The target is ClpS, the ATP-dependent Clp protease adapter protein of Gammaproteobacteria.

Target sequence: MSKDKSWLDFDHLAEDDLREALKPPSMYKVILMNDDYTPMEFVIDVLQKFFSYDVERATQLMLTVHYQGKAICGVFTAEVAETKVALVNKYARENDHPLLCTLEKA

Starting nanobody, numbered sequentially along the chain: QLQLVESGGGLVQAGGSMRLSCAASGFTGYYVMGWHRQAPGKQRELVAKIFSGATIYDDSVKGRFTISRDNTKNTVYLQMNSLKVEDTAVYYCAAESTANMNGPTYWGQGTQVTVSS

Predicted complex (target, then binder):
């Protein structure tokens, strides 16, 4: 096994690895979409339950979904954003609502 | 029977202020209250909404207009400051059911606001 040859390149590779480690992670917006059937109080509940908003802030975001068609609920790393989207959509379907949560790169 | 009655409109000079009122009667639940306006030849557009103390404004009026609600009188207000000629429109009070995100909207008859230069 030629480990000795591998270490000769490590100074250059270590510089590239440090540059990669210093790059900020890709961030994703988690977005709620408006629909015709989900109750407004359910949207408020989702925002409080999964995004930790107080009732005042959750109500403002619900109004944004209604008025603007969608709202950004938060910005997260890819794994966290994907988990949030999955949990919200599961919760909505368990409660028989068509509310849709999605993500897009920030 | 659901009724929305607007008052307070009229003629005002640019830079001036005006307060609109909307008295609501017959509403037995909680409604999203709001103001819309329609200028001649344009579509009706949102001005502001209020629900449970939370407010949202169209960008064209932010910082100049304030929506508020007096729960004891079941009345919604629109305080309009720094008025511009572009604010000239018929202003409508609206009440929207919260049963879903696209519930029926109930409209008042409207009150004319005319801003002269």
């Amino acid at each position: 096994m030629s480990k000795d040859k591998s270490w000769l390149d490590f100074d250059h590779l270590a510089e590239d690895d440090l540059r990669e480690a210093l790059k900020p992670p890709s961030m994703y917006k988690v977005i709620l979409m408006n629909d015709d059937y989900t109750p407004m109080e359910f949207v408020i509940d989702v925002l409080q339950k999964f995004f930790s908003y107080d009732v005042e802030r959750a109500t403002q975001l619900m109004l944004t979904v209604h008025y603007q068609g969608k709202a950004i609920c938060g910005v997260f790393t890819a794994e966290v954003a994907e988990t949030k989207v999955a949990l919200v959509n599961k919760y909505a379907r368990e409660n028989d609502h068509p509310l849709l949560c999605t993500l897009e790169k920030a | 029977q659901l009724q929305l009655v607007e008052s307070g409109g009229g003629l005002v000079q640019a830079g001036g202020s005006m307060r609109l009122s909307c008295a609501a009667s017959g509403f037995t639940g909680y409604y999203v209250m709001g103001w819309h306006r329609q200028a001649p030849g344009k579509q009706r557009e949102l001005v502001a909404k209020i629900f449970s103390g939370a407010t949202i404004y169209d960008d064209s009026v932010k910082g100049r207009f304030t929506i508020s609600r007096d729960n004891t009188k079941n009345t919604v207000y629109l305080q309009m400051n720094s008025l511009k000629v572009e604010d000239t429109a018929v202003y409508y009070c609206a009440a929207e059911s919260t049963a879903n995100m696209n519930g029926p909207t109930y409209w008042g008859q409207g009150t004319q606001v005319t801003v002269s230069s």

All structures and binding effects here are computational predictions; none is measured.

What does E96Y do in the nanobody's CDR3, where the glutamate rests against target H66 and hydrogen-bonds to it? The variant is disfavored by the calculation and dropped. It cannot be placed reliably on the target, so we can only suspect that the bulky ring disrupts this polar pairing.

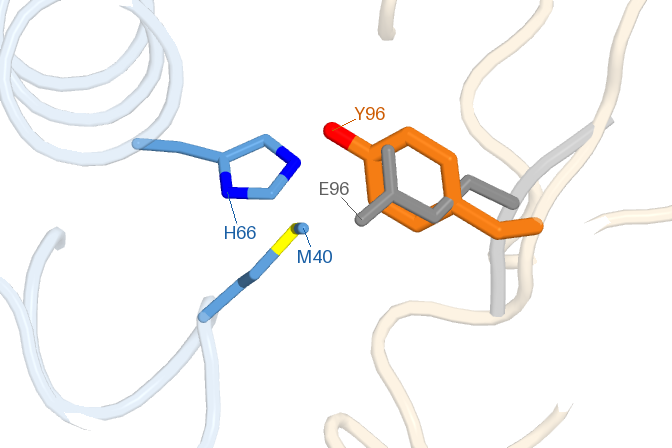
E96Y laid onto the parent's pose near target M40 and H66, with the old side chain gray, the new one orange and target residues blue. Only one of the repeated predictions is pictured each time, with dashes for its possible hydrogen bonds; the discussion ignores those that don't recur across predictions.

What about N100V with M101L? In CDR3, N100 touches target D36 and Y37, while M101 sits among target T38, M40, V43, M62, V65 and H66. The pair is predicted to be tolerated, without gain, and the parent sequence stays. Valine keeps the same neighbors, while leucine trades side-chain contact with target M40 and H66 for N34 and D35, perhaps an even exchange.

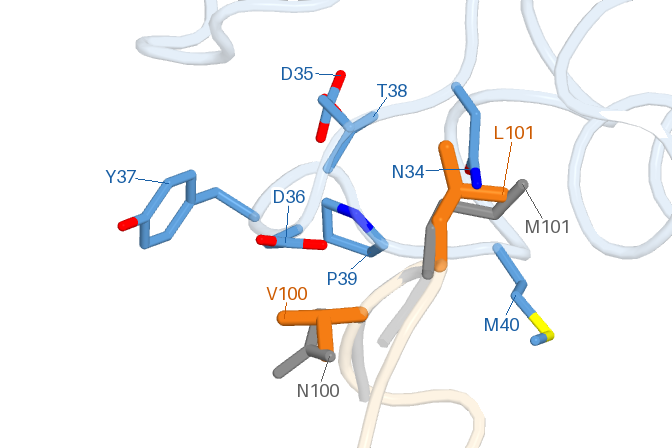
N100V and M101L beside target residues N34 through M40.

How does S52R fare, given that this CDR2 serine has no lasting contact with the target? It outperforms in silico and enters the parent sequence. The long, positive arginine forms a salt bridge with target E41, which probably outweighs the contacts that CDR3 loses with target D36 and V43.

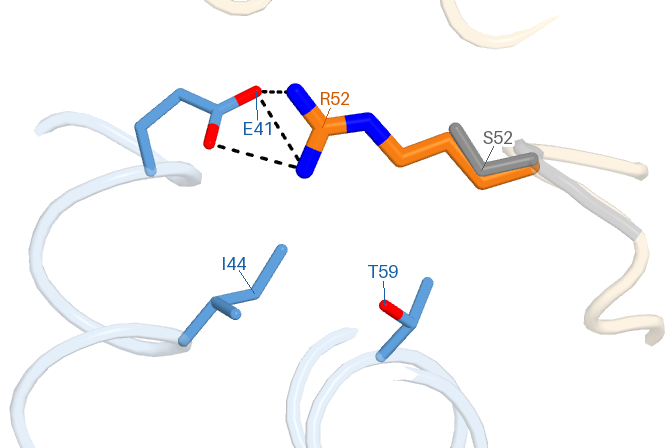
S52R with target E41, I44 and T59.

What follows from K49L, which replaces a CDR2 lysine lying against target Y67? The predicted effect is strongly positive, and the mutation is kept. Leucine only grazes target H66, and binder I56 loses contact with target Q68, so added contacts do not explain the gain. It may come from no longer having to strip water from a charged group beside the target's rings.

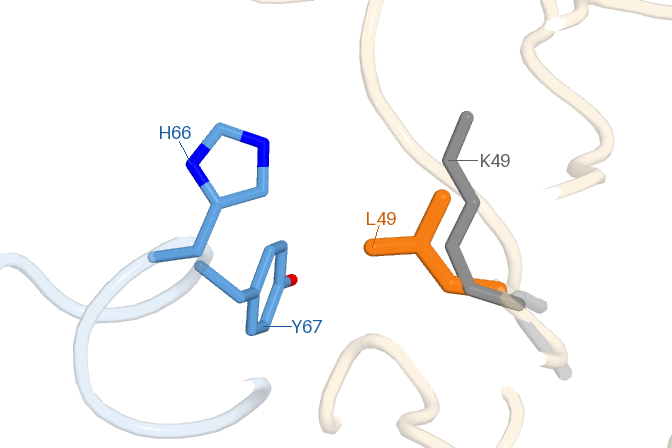
K49L next to target H66 and Y67.

Suppose D58Y and T98K come together: what would you expect? Binder D58 hydrogen-bonds to target Y67, and binder T98 leans on target M40 and bonds to its backbone. The variant is predicted to be severely damaging and is discarded. The new tyrosine merely brushes target Y67, while the lysine gives up the backbone bond and reaches target H66, against which binder E96 no longer packs. Either mutation could be responsible.

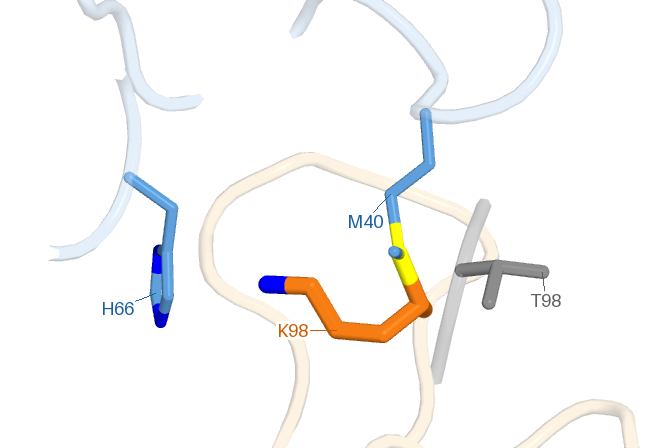
T98K with target M40 and H66.

How about N102P, at a CDR3 asparagine that touches target D36 and shares a backbone hydrogen bond with it? The calculation strongly disfavors it, so asparagine stays. Proline makes no stable target contact, and binder M101 also loses its backbone bond to target D36. Proline lacks an amide hydrogen and restricts the backbone, either of which could spoil the pairing.

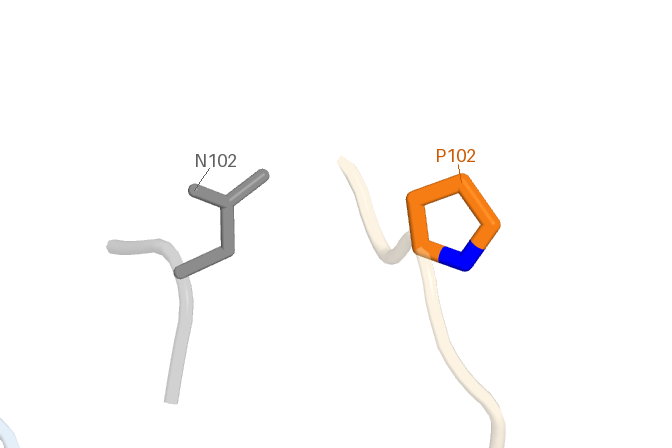
N102P, with the parent binder laid onto the variant's pose.

Does N100R matter, where the binder's asparagine lies against target Y37? The predicted effect is neutral, and the mutation is not retained. Arginine touches target D36 as well as Y37 but forms no salt bridge, and binder M101 gains some contacts while shifting a backbone bond from target D36 to T38. Bringing opposite charges close is evidently not always enough.

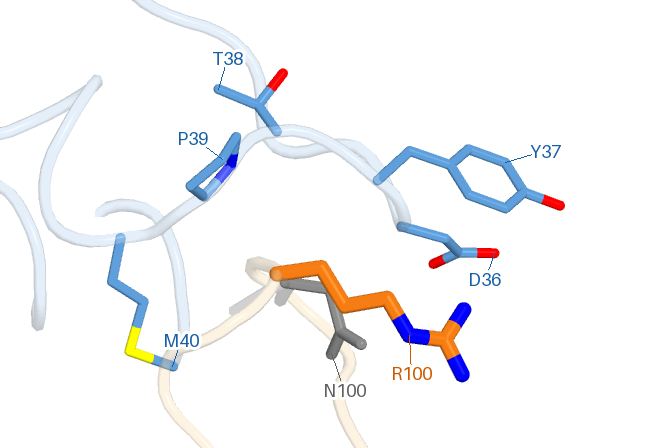
N100R alongside target residues D36 through M40.

And N102G, which removes the binder side chain resting on target D36? It is predicted to be tolerated, leaving the parent sequence unchanged. Glycine loses the packing but keeps the backbone bond to that aspartate. Set beside proline, this suggests that the position works mainly through its main chain.

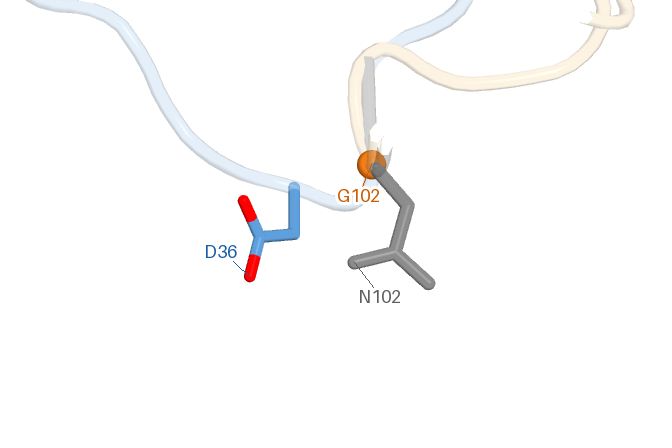
N102G beside target D36.

What does M101L do by itself, with the binder's methionine now nestled among target M40, M62, V65 and H66? It underperforms badly in silico and is rejected. Leucine touches only target T38 and H66, and the loop's backbone bonds to target D36 and H66 disappear. A shorter, branched side chain probably fits this hollow less readily. Its earlier tolerance came with N100V and a different parent sequence, so context seems to matter.

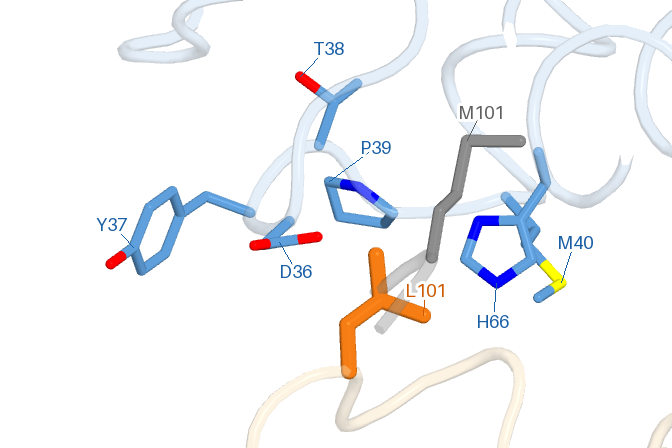
M101L near target D36 through M40 and H66, with the parent binder laid onto the variant's pose.

Where does Y30E with N102A lead? Y30 in CDR1 has no persistent target contact, and binder N102 holds target D36 through packing and a backbone bond. The pair is predicted to be advantageous, and both mutations are carried forward. Alanine preserves both interactions, while the glutamate lands near target E41, where like charges should repel. The contacts do not explain the gain, and neither mutation can be credited alone.

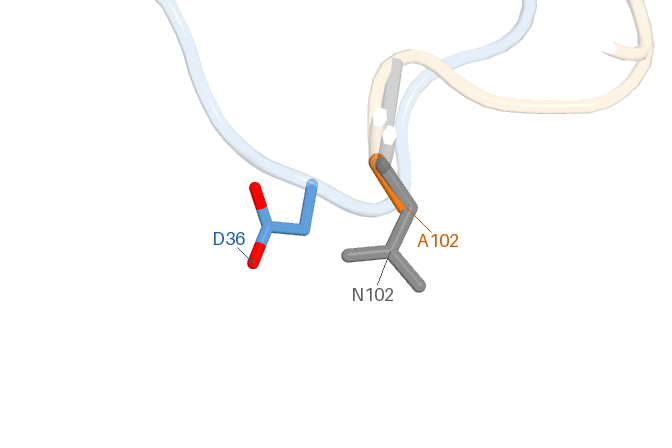
N102A with target D36.

What if R52M is combined with T98Y? Binder R52 makes the salt bridge to target E41, and binder T98 lies along target M40. The predicted effect is sharply negative, and the parent sequence stands. Tyrosine keeps threonine's packing and backbone bond, whereas the new methionine only skims target T59. The lost salt bridge is the likelier cause, though tyrosine's bulk may contribute.

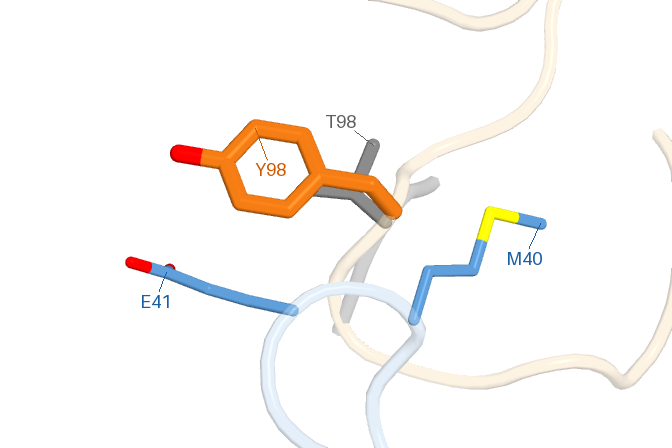
T98Y near target M40 and E41.

How does M101I compare with a methionine that contacts target M40, M62 and H66? It is heavily disfavored by the calculation and left behind. Isoleucine makes only glancing contact with target D36 and Y37, and binder L46 and I56 both lose target Y67. Branching close to the backbone may keep the residue from seating, shifting the wider interface.

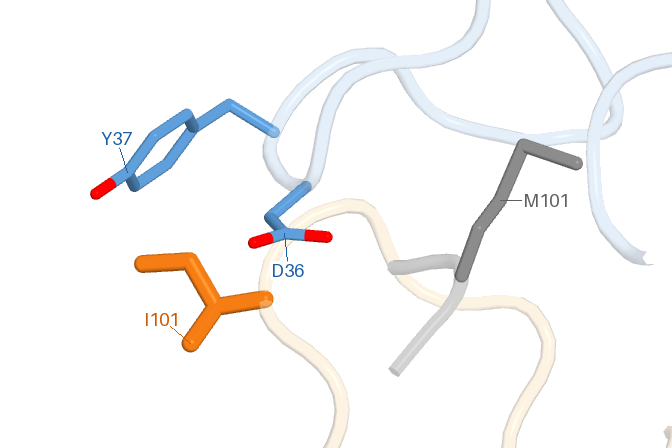
M101I near target D36 and Y37, with the parent binder laid onto the variant's pose.

What do you make of T98V with A102G, at binder residues that rest on target M40 and D36, respectively? The variant performs about as well as the parent sequence in silico and is not adopted. Both backbone bonds survive, and valine, similar in shape to threonine, still touches target M40. The threonine hydroxyl thus appears dispensable.

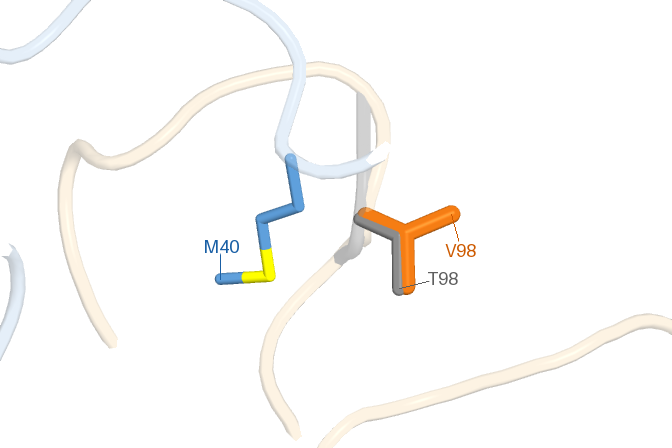
T98V against target M40.

What happens with V32F and T55N? V32 in CDR1 touches target M40, and T55 in CDR2 makes a backbone hydrogen bond to target Q60. The combination is predicted to be highly damaging, and neither mutation is kept. No dependable bound arrangement emerges, so the new contacts are unknown. Phenylalanine may crowd a space suited to valine, but T55N cannot be ruled out.

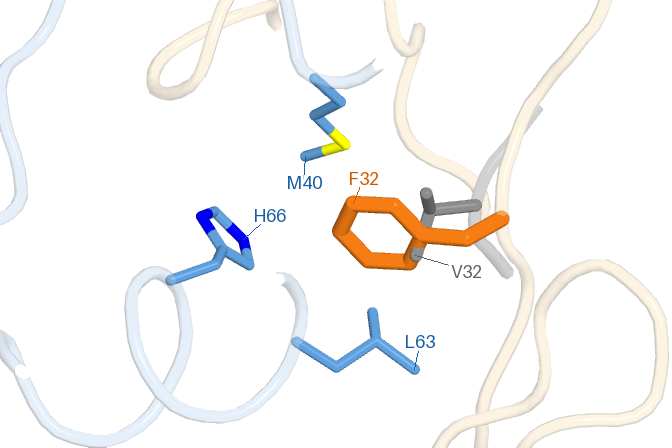
V32F with target M40, L63 and H66.

How does M101L behave alongside A54N? Binder A54 sits against target T59 and Q60, and binder M101 against target M40, M62 and H66. The variant underperforms in silico and is set aside. Asparagine keeps alanine's neighbors, and leucine retains the backbone bonds but loses target M62 while gaining D35, D36 and T38. Losing M62 fits the pattern, since the only tolerated leucine variant keeps that contact, although A54N may share the cost.

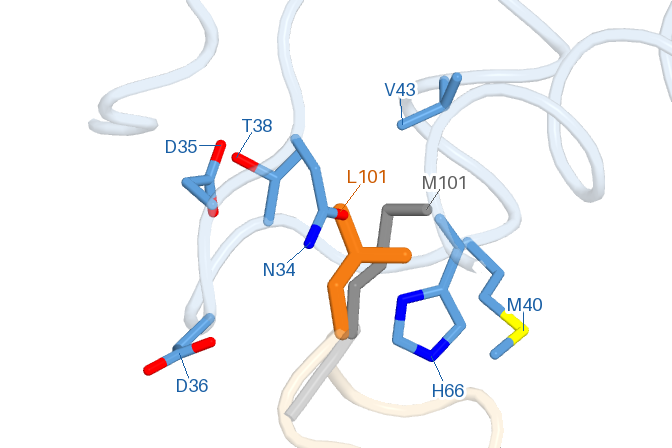
M101L among target N34, D35, D36, T38, M40, V43 and H66.

What does A102G do alone, removing the binder methyl group next to target D36? The predicted effect is negligible, and alanine remains. Glycine again gives up the packing and preserves the backbone bond, which supports the view that the bond is what counts.

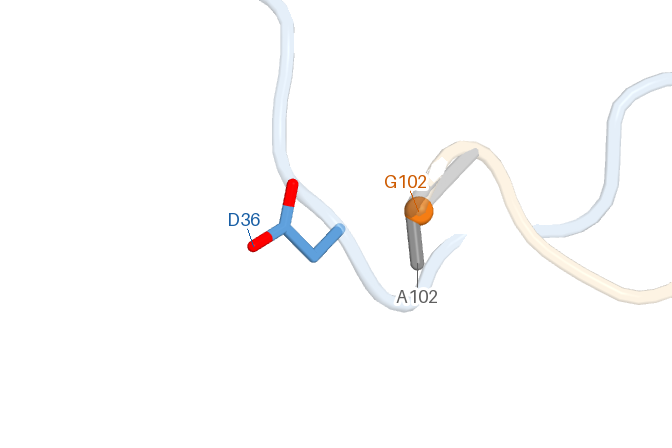
A102G next to target D36.

The best design overall carries Y30E, K49L, S52R and N102A, and is strongly favored by the calculation over the starting nanobody.

Its sequence: QLQLVESGGGLVQAGGSMRLSCAASGFTGEYVMGWHRQAPGKQRELVALIFRGATIYDDSVKGRFTISRDNTKNTVYLQMNSLKVEDTAVYYCAAESTANMAGPTYWGQGTQVTVSS

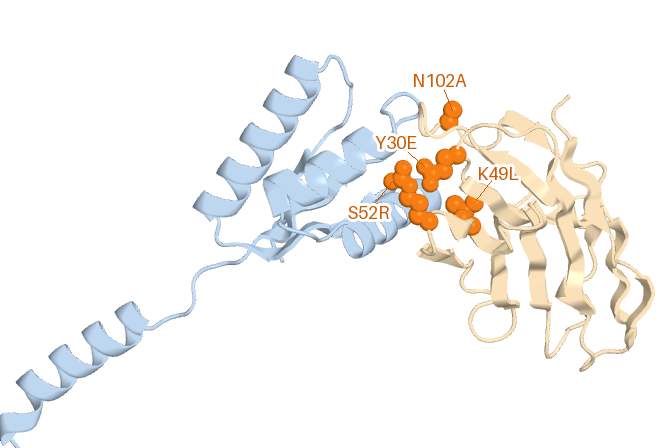
The final complex, with the target pale blue, the binder pale orange and the side chains that differ from the start as orange spheres.

So what does ClpS want from a binder? The predictions favor a CDR3 that places a flexible, unbranched methionine at 101 among target M40, M62 and H66, with glutamate at 96 bonding to that histidine. Binder positions 98 and 102 supply backbone bonds to target M40 and D36, accepting threonine or valine at the former and alanine, glycine or asparagine at the latter. Position 100 appears permissive.

Around CDR2, the predictions favor arginine at 52 to pair with target E41, and leucine over lysine at 49. Binder L46, F51 and I56, never varied here, provide hydrophobic contact along the target helix from T59 to Y67, and binder D58 hydrogen-bonds to target Y67.

The calculations argue against proline at binder position 102, tyrosine at 96, and isoleucine or, in most contexts, leucine at 101. Larger residues at 32, 58 and 98 also deserve caution, though they are disfavored only as parts of paired mutations.